Substitutions in a minibinder against an Anaerotignum DUF3298 protein

The target was the DUF3298 domain-containing protein from Anaerotignum sp.

Target sequence: DKDIQVYVDYDVKSETNDQVSFVLKAYNNMVSADYIYECFNVDLKDNSEITLEELLGPDYIDIVNESIKKQIAADDSGLYFDEDMGGFTTITPETKFYINEAGNPVIVF

Starting minibinder: KETLKELANKLLKSYGIDPSDLSFESKEAVLAIGIIIELMRLYPDIFVRFFRRHKRRKIRFTVRRLDDDDDDDLKLRIEAEDDDGETLIFYIK

Co-folded model of the target and the binder:
């Protein structure tokens, strides 16, 4: 039994007394595959997860999709899709996001 | 009861990683990563203490499987150390 080292790089996107939003990358030197990337949005009063539906209501998928499509249509720089060269269709309940300092969700692709 | 290999395969599938391409040692590493992530999901208030000083840092977790006499459950000692040398130790039983 040898010790296993897990390296975690974290980045706090926003924090209040009641809420923290952060992202992390977790990896090990012995794994040649990709790191695991996770987003956490936590209500610190009860350690519960804050969801997009909780922030935006039951129509959150349509709301977010419309916002993303408007941003794509308005973006003449082309930088918006540097990480995803395919077209955008929709988010899902598994879509990752963080909450910025203004309190707005930011979708991670 | 489930073996460590079986638990690692379940965790790999939950993260969308094909377990057929990984060595056994790599599967143990992915299991350790998943356990750390689950600890952060269950007890985020513990890890927020690392966030108070810096918005962006690295934490090194040392995960040691504790041998016991006759128990199939994972028993772990996990040590978290940040760049300032501050440490926390957890025991999972």
């Amino acid at each position: 039994d040898k010790d296993i080292q897990v390296y975690v790089d974290y980045d706090v996107k926003s924090e209040t007394n009641d809420q923290v939003s952060f992202v992390l990358k977790a990896y090990n030197n012995m794994v040649s595959a990709d790191y695991i990337y996770e987003c956490f949005n936590v209500d610190l009063k009860d350690n519960s997860e804050i969801t997009l539906e909780e922030l935006l209501g039951p129509d959150y998928i349509d709301i977010v999709n419309e916002s993303i499509k408007k941003q794509i249509a308005a973006d003449d720089s082309g930088l918006y899709f540097d990480e995803d060269m395919g077209g955008f269709t929709t988010i899902t309940p598994e879509t990752k996001f963080y909450i910025n300092e203004a309190g707005n969700p930011v979708i991670v692709f | 009861k489930e073996t460590l290999k079986e638990l690692a395969n379940k965790l790999l599938k939950s993260y969308g990683i094909d377990p057929s391409d990984l060595s056994f040692e790599s599967k143990e590493a992915v299991l350790a990563i998943g356990i750390i992530i689950e600890l952060m999901r269950l007890y985020p208030d513990i890890f927020v203490r690392f966030f108070r000083r810096h918005k962006r840092r690295k934490i090194r977790f040392t995960v040691r499987r504790l041998d016991d006499d006759d128990d199939d459950d994972l028993k772990l000692r996990i040590e978290a150390e940040d760049d300032d040398g501050e440490t926390l130790i957890f025991y999972i039983k």

All structures and effects on binding described here were computed, not measured.

The first mutant combined Pro44Phe and Phe51Arg in the binder's third helix, and predicted affinity decreased sharply. Pro44 had rested against target Val42 and Asn47, and Phe51 against target Tyr10, Val12 and Phe22. The mutant could not be placed reliably on the target. A charge in that hydrophobic patch may have been costly, but neither substitution was tested alone. The starting sequence remained the working design.

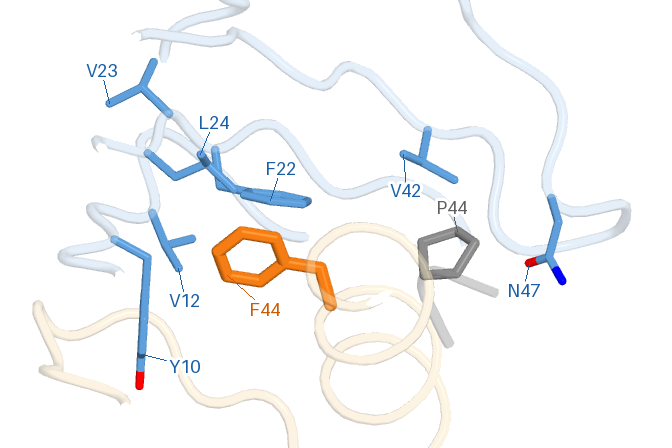
Pro44Phe laid onto the earlier pose near target Val42 and Asn47, with the old side chain gray, the new one orange and target residues blue. Here and below, any dashes link polar atoms that lie close in one sampled model; the discussion ignores those that don't recur across predictions.

Arg57Gly, in the binder's first strand, increased predicted affinity. Glycine gave up the arginine's packing against target Tyr10 but kept the backbone hydrogen bond to it, while binder Lys58 gained a hydrogen bond to target Tyr27. Removing the long side chain may have let the strand settle more favorably. This mutant became the working design.

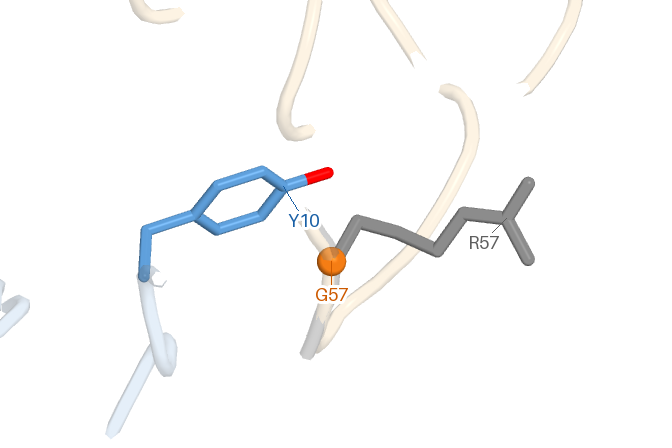
Arg57Gly beside target Tyr10.

With Pro44Met, Arg56Ser and Phe61Leu, predicted affinity decreased. Met44 touched target Phe40 in place of Asn47, and Ser56 lost the salt bridge to target Asp11. Leu61 kept its backbone hydrogen bond to target Val6 but no longer packed against it. Any of these losses could have outweighed a new salt bridge between binder Arg52 and target Glu15, and the mutant was dropped.

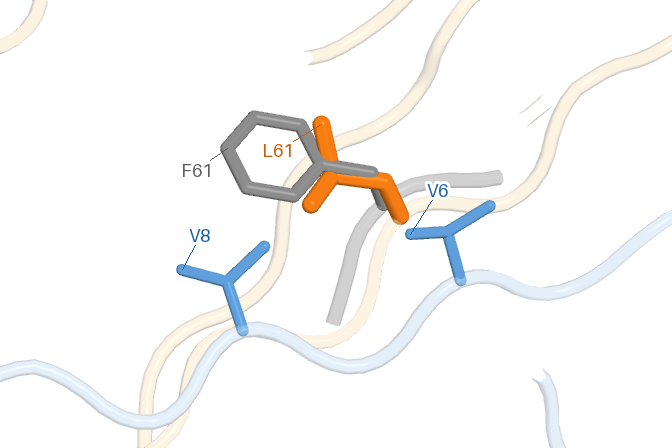
Phe61Leu with target Val6 and Val8.

Asp45Ala with Lys55Pro left predicted affinity about the same. Ala45 lost the hydrogen bond to target Asn47. In the loop before the strand, Pro55 lost a salt bridge to target Glu101 but preserved the backbone hydrogen bond with target Val12. Neither charged side chain appeared essential, and the working design stayed as it was.

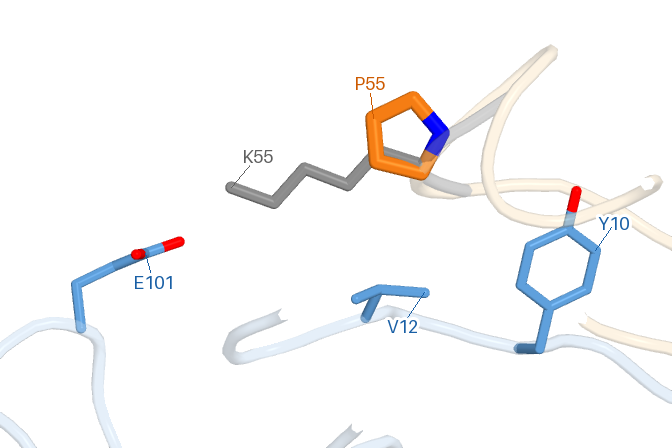
Lys55Pro with target Tyr10, Val12 and Glu101.

Phe51Ile and Asp67Asn together increased predicted affinity. Isoleucine met the same target residues as phenylalanine, Tyr10, Val12 and Phe22, while loop position 67 had no lasting contact in either form. Elsewhere, binder Arg41 gained bonds to target Glu49 and the Cys39 backbone, and binder Val48 reached target Val20. The smaller residue may have let the helices seat better, although its effect was not isolated. Both substitutions were carried forward.

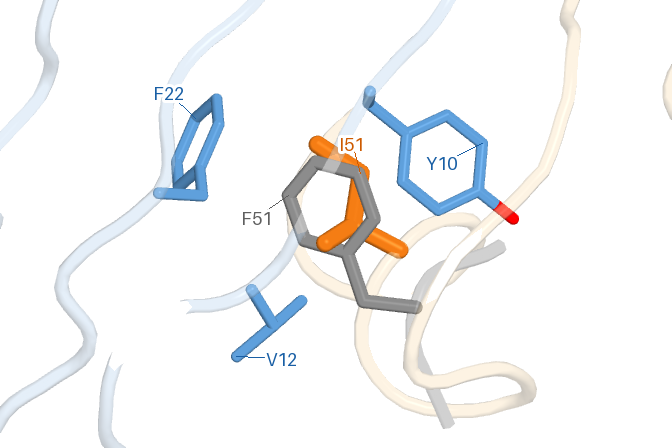
Phe51Ile among target Tyr10, Val12 and Phe22.

Val63Leu, in the binder's first strand, decreased predicted affinity and was not kept. The backbone hydrogen bond with target Ile4 survived, and leucine added packing against target Ile4 and Val6. These contacts did not explain the decrease, a reminder that touching more of the target need not improve a design.

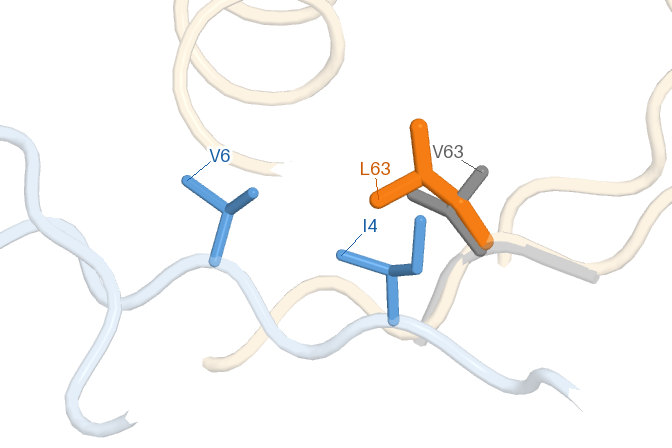
Val63Leu beside target Ile4 and Val6.

When Ile51Ser was tried alone, predicted affinity decreased. Serine still touched target Tyr10 but no longer reached Val12 or Phe22, and binder Arg41 lost its bonds to target Cys39 and Glu49. A small polar side chain probably left the hydrophobic patch poorly covered. Isoleucine stayed.

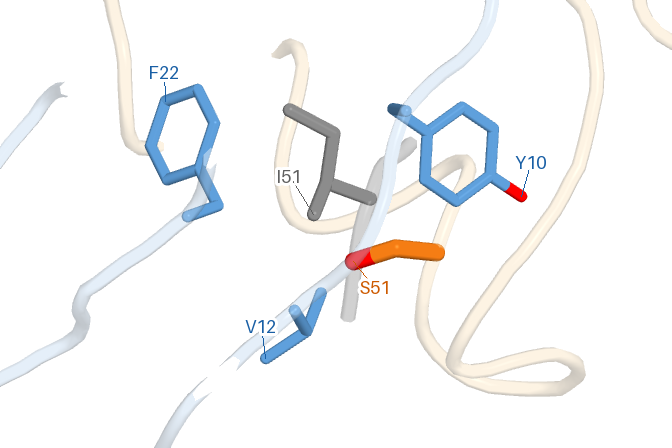
Ile51Ser with target Tyr10, Val12 and Phe22.

The combination of Ile33Met, Met40Gly and Ile51Met made little difference to predicted affinity. In the second helix, Met33 traded target Ile36 for Val31, and Gly40 gave up most of the packing against target Leu24 and Phe40. Met51 retained the isoleucine's partners. Binder Ile37 and Phe47 now reached target Leu24, perhaps making up for the missing side chain. None of the substitutions was adopted.

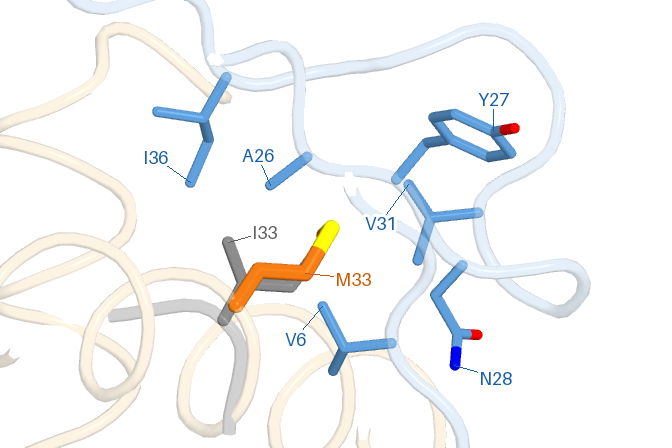
Ile33Met with target Val6, Ala26, Tyr27, Asn28, Val31 and Ile36.

Next came Pro44Arg, Lys55Pro and Arg60Leu, and predicted affinity increased. Arg44 kept contact with target Val42 and Asn47, reached Ser48, and donated a hydrogen bond to the Asn47 backbone. Leu60 lay against target Gln5 as well as Tyr7, and Pro55 maintained the backbone bond with target Val12. Since Lys55Pro had earlier appeared in a neutral mutant, positions 44 and 60 were plausible contributors, though neither was isolated. All three substitutions entered the working design.

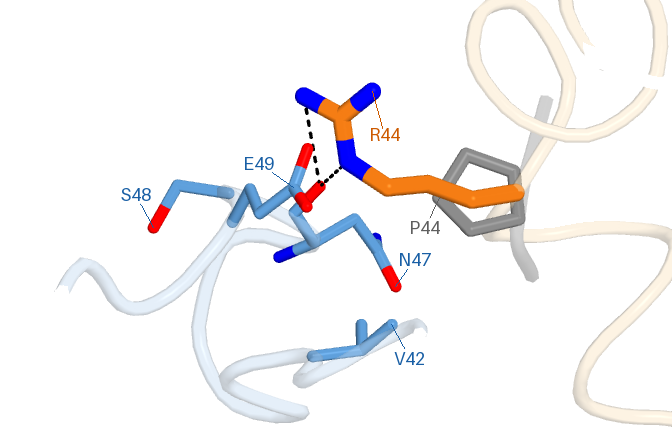
Pro44Arg with target Val42, Asn47, Ser48 and Glu49.

After Ile36Val and Arg56Gly, predicted affinity was essentially unchanged. The shorter valine still packed against target Val6, while glycine lost the salt bridge to target Asp11. That bridge may have mattered little, or new packing against target Leu24 and Val12 may have offset its loss. The pair was set aside.

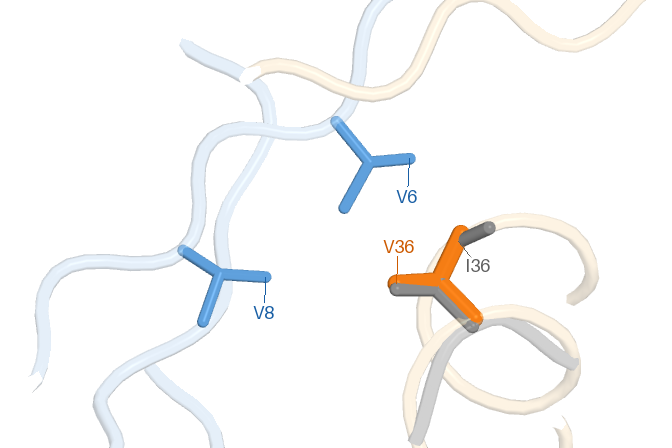
Binder Ile36Val near target Val6 and Val8.

Arg44Leu, Arg52Met and His54Met brought a decrease in predicted affinity. Leu44 lost the hydrogen bond to the target Asn47 backbone, Met52 the salt bridge to target Glu15, and Met54 the bond from its backbone to target Tyr10. New hydrophobic contacts, from Leu44 to target Phe40 and from Met52 to target Val20 and Leu44, apparently could not replace these polar interactions. The working design was retained.

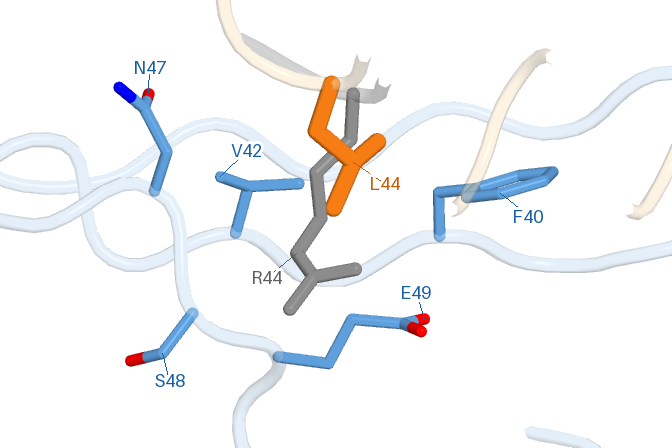
Arg44Leu with target Phe40, Val42, Asn47, Ser48 and Glu49.

Pairing Ser26Gly with His54Asp decreased predicted affinity. Position 26 only grazed target Val31 before and after, and position 54 kept its backbone bond to target Tyr10. Farther away, binder Tyr15 lost its hydrogen bonds to target Glu38 and the Tyr37 backbone. Glycine might have loosened the second helix, or aspartate might have suited this acidic target poorly. Neither was kept.

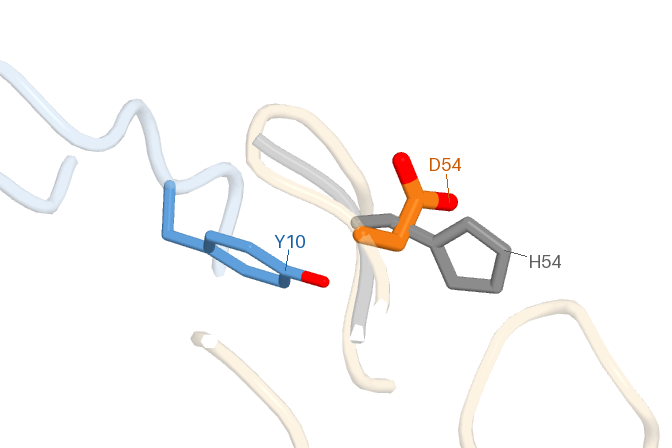
His54Asp beside target Tyr10.

For the mutant carrying Glu25Met and Val48Arg, predicted affinity decreased. Met25 gained packing against target Met30, where glutamate had made no stable contact. Arg48 kept target Val20 but exchanged Val42 for Leu44, and binder Arg44 and Arg52 both lost some packing. A long charged residue may have fitted this nonpolar surface less well than valine. The mutant was discarded.

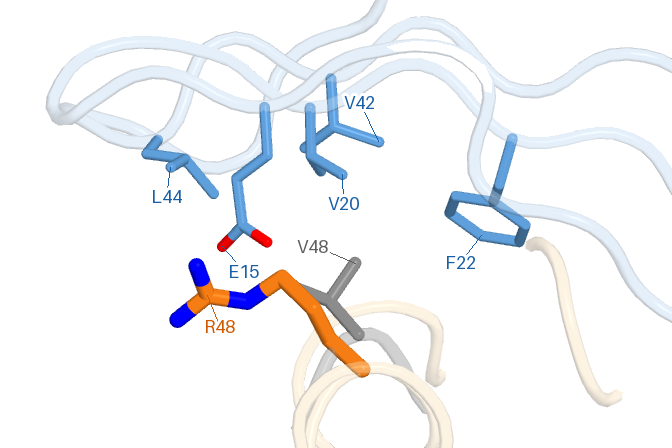
Val48Arg with target Glu15, Val20, Phe22, Val42 and Leu44.

Phe50Met, in the third helix, had no appreciable effect on predicted affinity. Both side chains only brushed target Tyr10, which suggested that this position contributed little direct packing. Phenylalanine remained in the working design.

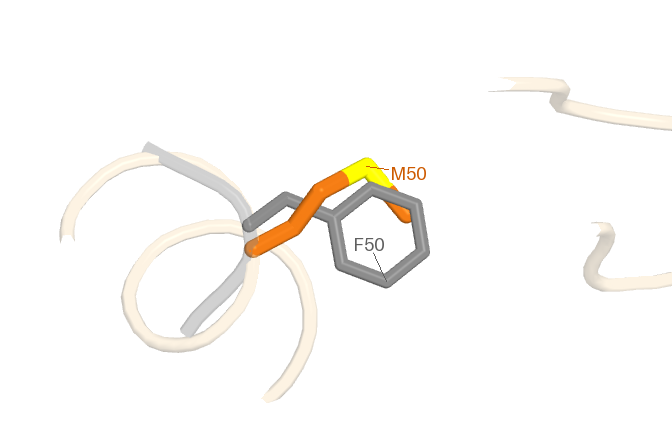
Phe50Met, with no target residue close enough to be drawn.

Combining Ile36Val, Phe50Met and Arg56Gly also left predicted affinity about level. Val36 still met target Val6, Met50 stayed at the fringe of target Tyr10, and Gly56 lost the bridge to target Asp11. Binder Arg44 gained a salt bridge to target Glu49 but lost packing against Asn47. Substitutions tolerated earlier did not add up to a gain and were not adopted.

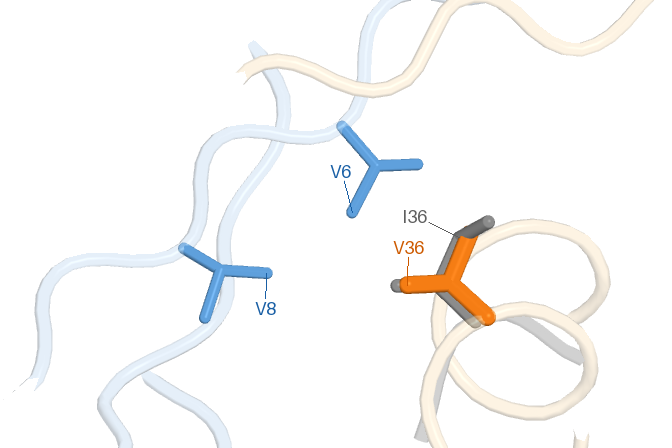
Binder Ile36Val with target Val6 and Val8.

With Lys1Ser and Asp83Glu, predicted affinity held roughly steady. Both positions lay in binder loops without persistent target contact before or after, which probably accounted for the result. Neither substitution was carried forward.

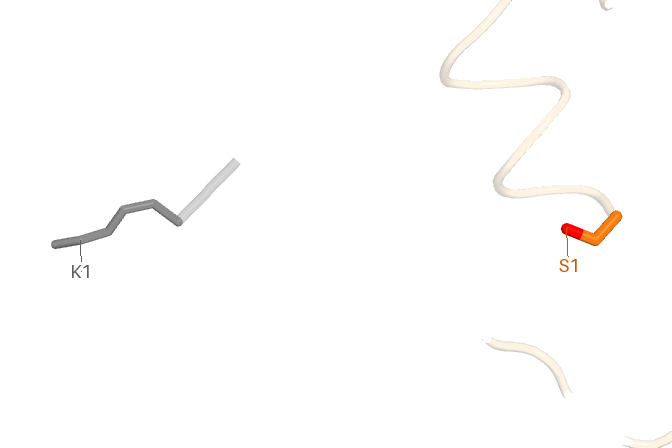
Lys1Ser, with the old binder laid onto the new pose and no target residue near enough to be drawn.

Asp45Glu together with Ile51Leu decreased predicted affinity. Glu45 added a hydrogen bond to target Asn47, and Leu51 touched target Tyr10 and Phe22 just as isoleucine had, so the local contacts offered no explanation. However, binder Tyr15 lost its bonds to target Tyr37 and Glu38, and binder Arg44 its packing against target Asn47, suggesting a wider shift in fit. The mutant was rejected.

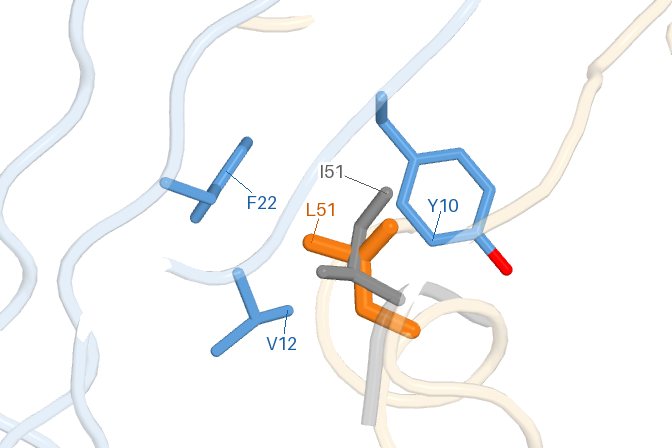
Ile51Leu with target Tyr10, Val12 and Phe22.

The best design overall carried Pro44Arg, Phe51Ile, Lys55Pro, Arg57Gly, Arg60Leu and Asp67Asn. Its predicted affinity was far higher than that of the starting minibinder, and its interface was modelled with confidence.

Final sequence: KETLKELANKLLKSYGIDPSDLSFESKEAVLAIGIIIELMRLYRDIFVRFIRRHPRGKILFTVRRLNDDDDDDLKLRIEAEDDDGETLIFYIK

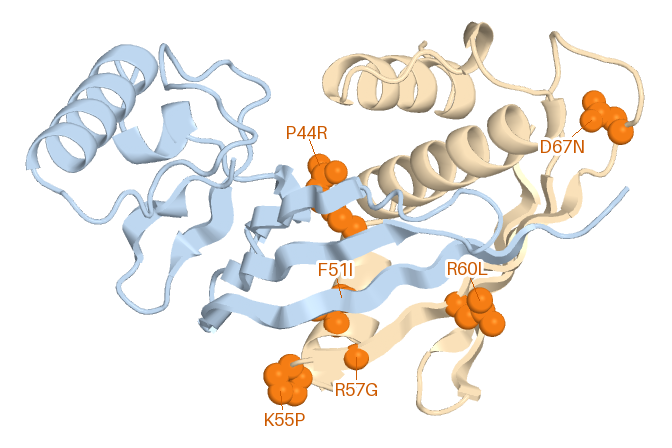
The final complex, with the target pale blue, the binder pale orange and side chains that differ from the start as orange spheres.

The predictions favored a binder that paired its backbone with the target's strand, through binder positions 55, 57, 59, 61 and 63 opposite target Val12, Tyr10, Val8, Val6 and Ile4. Here, single substitutions favored glycine over arginine at 57 and valine over leucine at 63. Alongside, hydrophobic binder residues 33, 36, 37 and 40 covered the target's sheet, with some tolerance for changes in size. Binder Val48 met target Val20 and Val42, and position 51 appeared to need a hydrophobic side chain against target Tyr10 and Phe22, with isoleucine in the best design.

Around that core, the predictions favored polar links from binder Tyr15 to target Glu38, Arg41 to target Glu38 and Glu49, Arg44 to the target Asn47 backbone, and Arg52 to target Glu15. They argued against serine at binder position 51. Less certainly, because the evidence came from combined substitutions, they also disfavored arginine at 48 or 51, bulky hydrophobic residues at 44, and changes that cost Tyr15 its hydrogen bonds.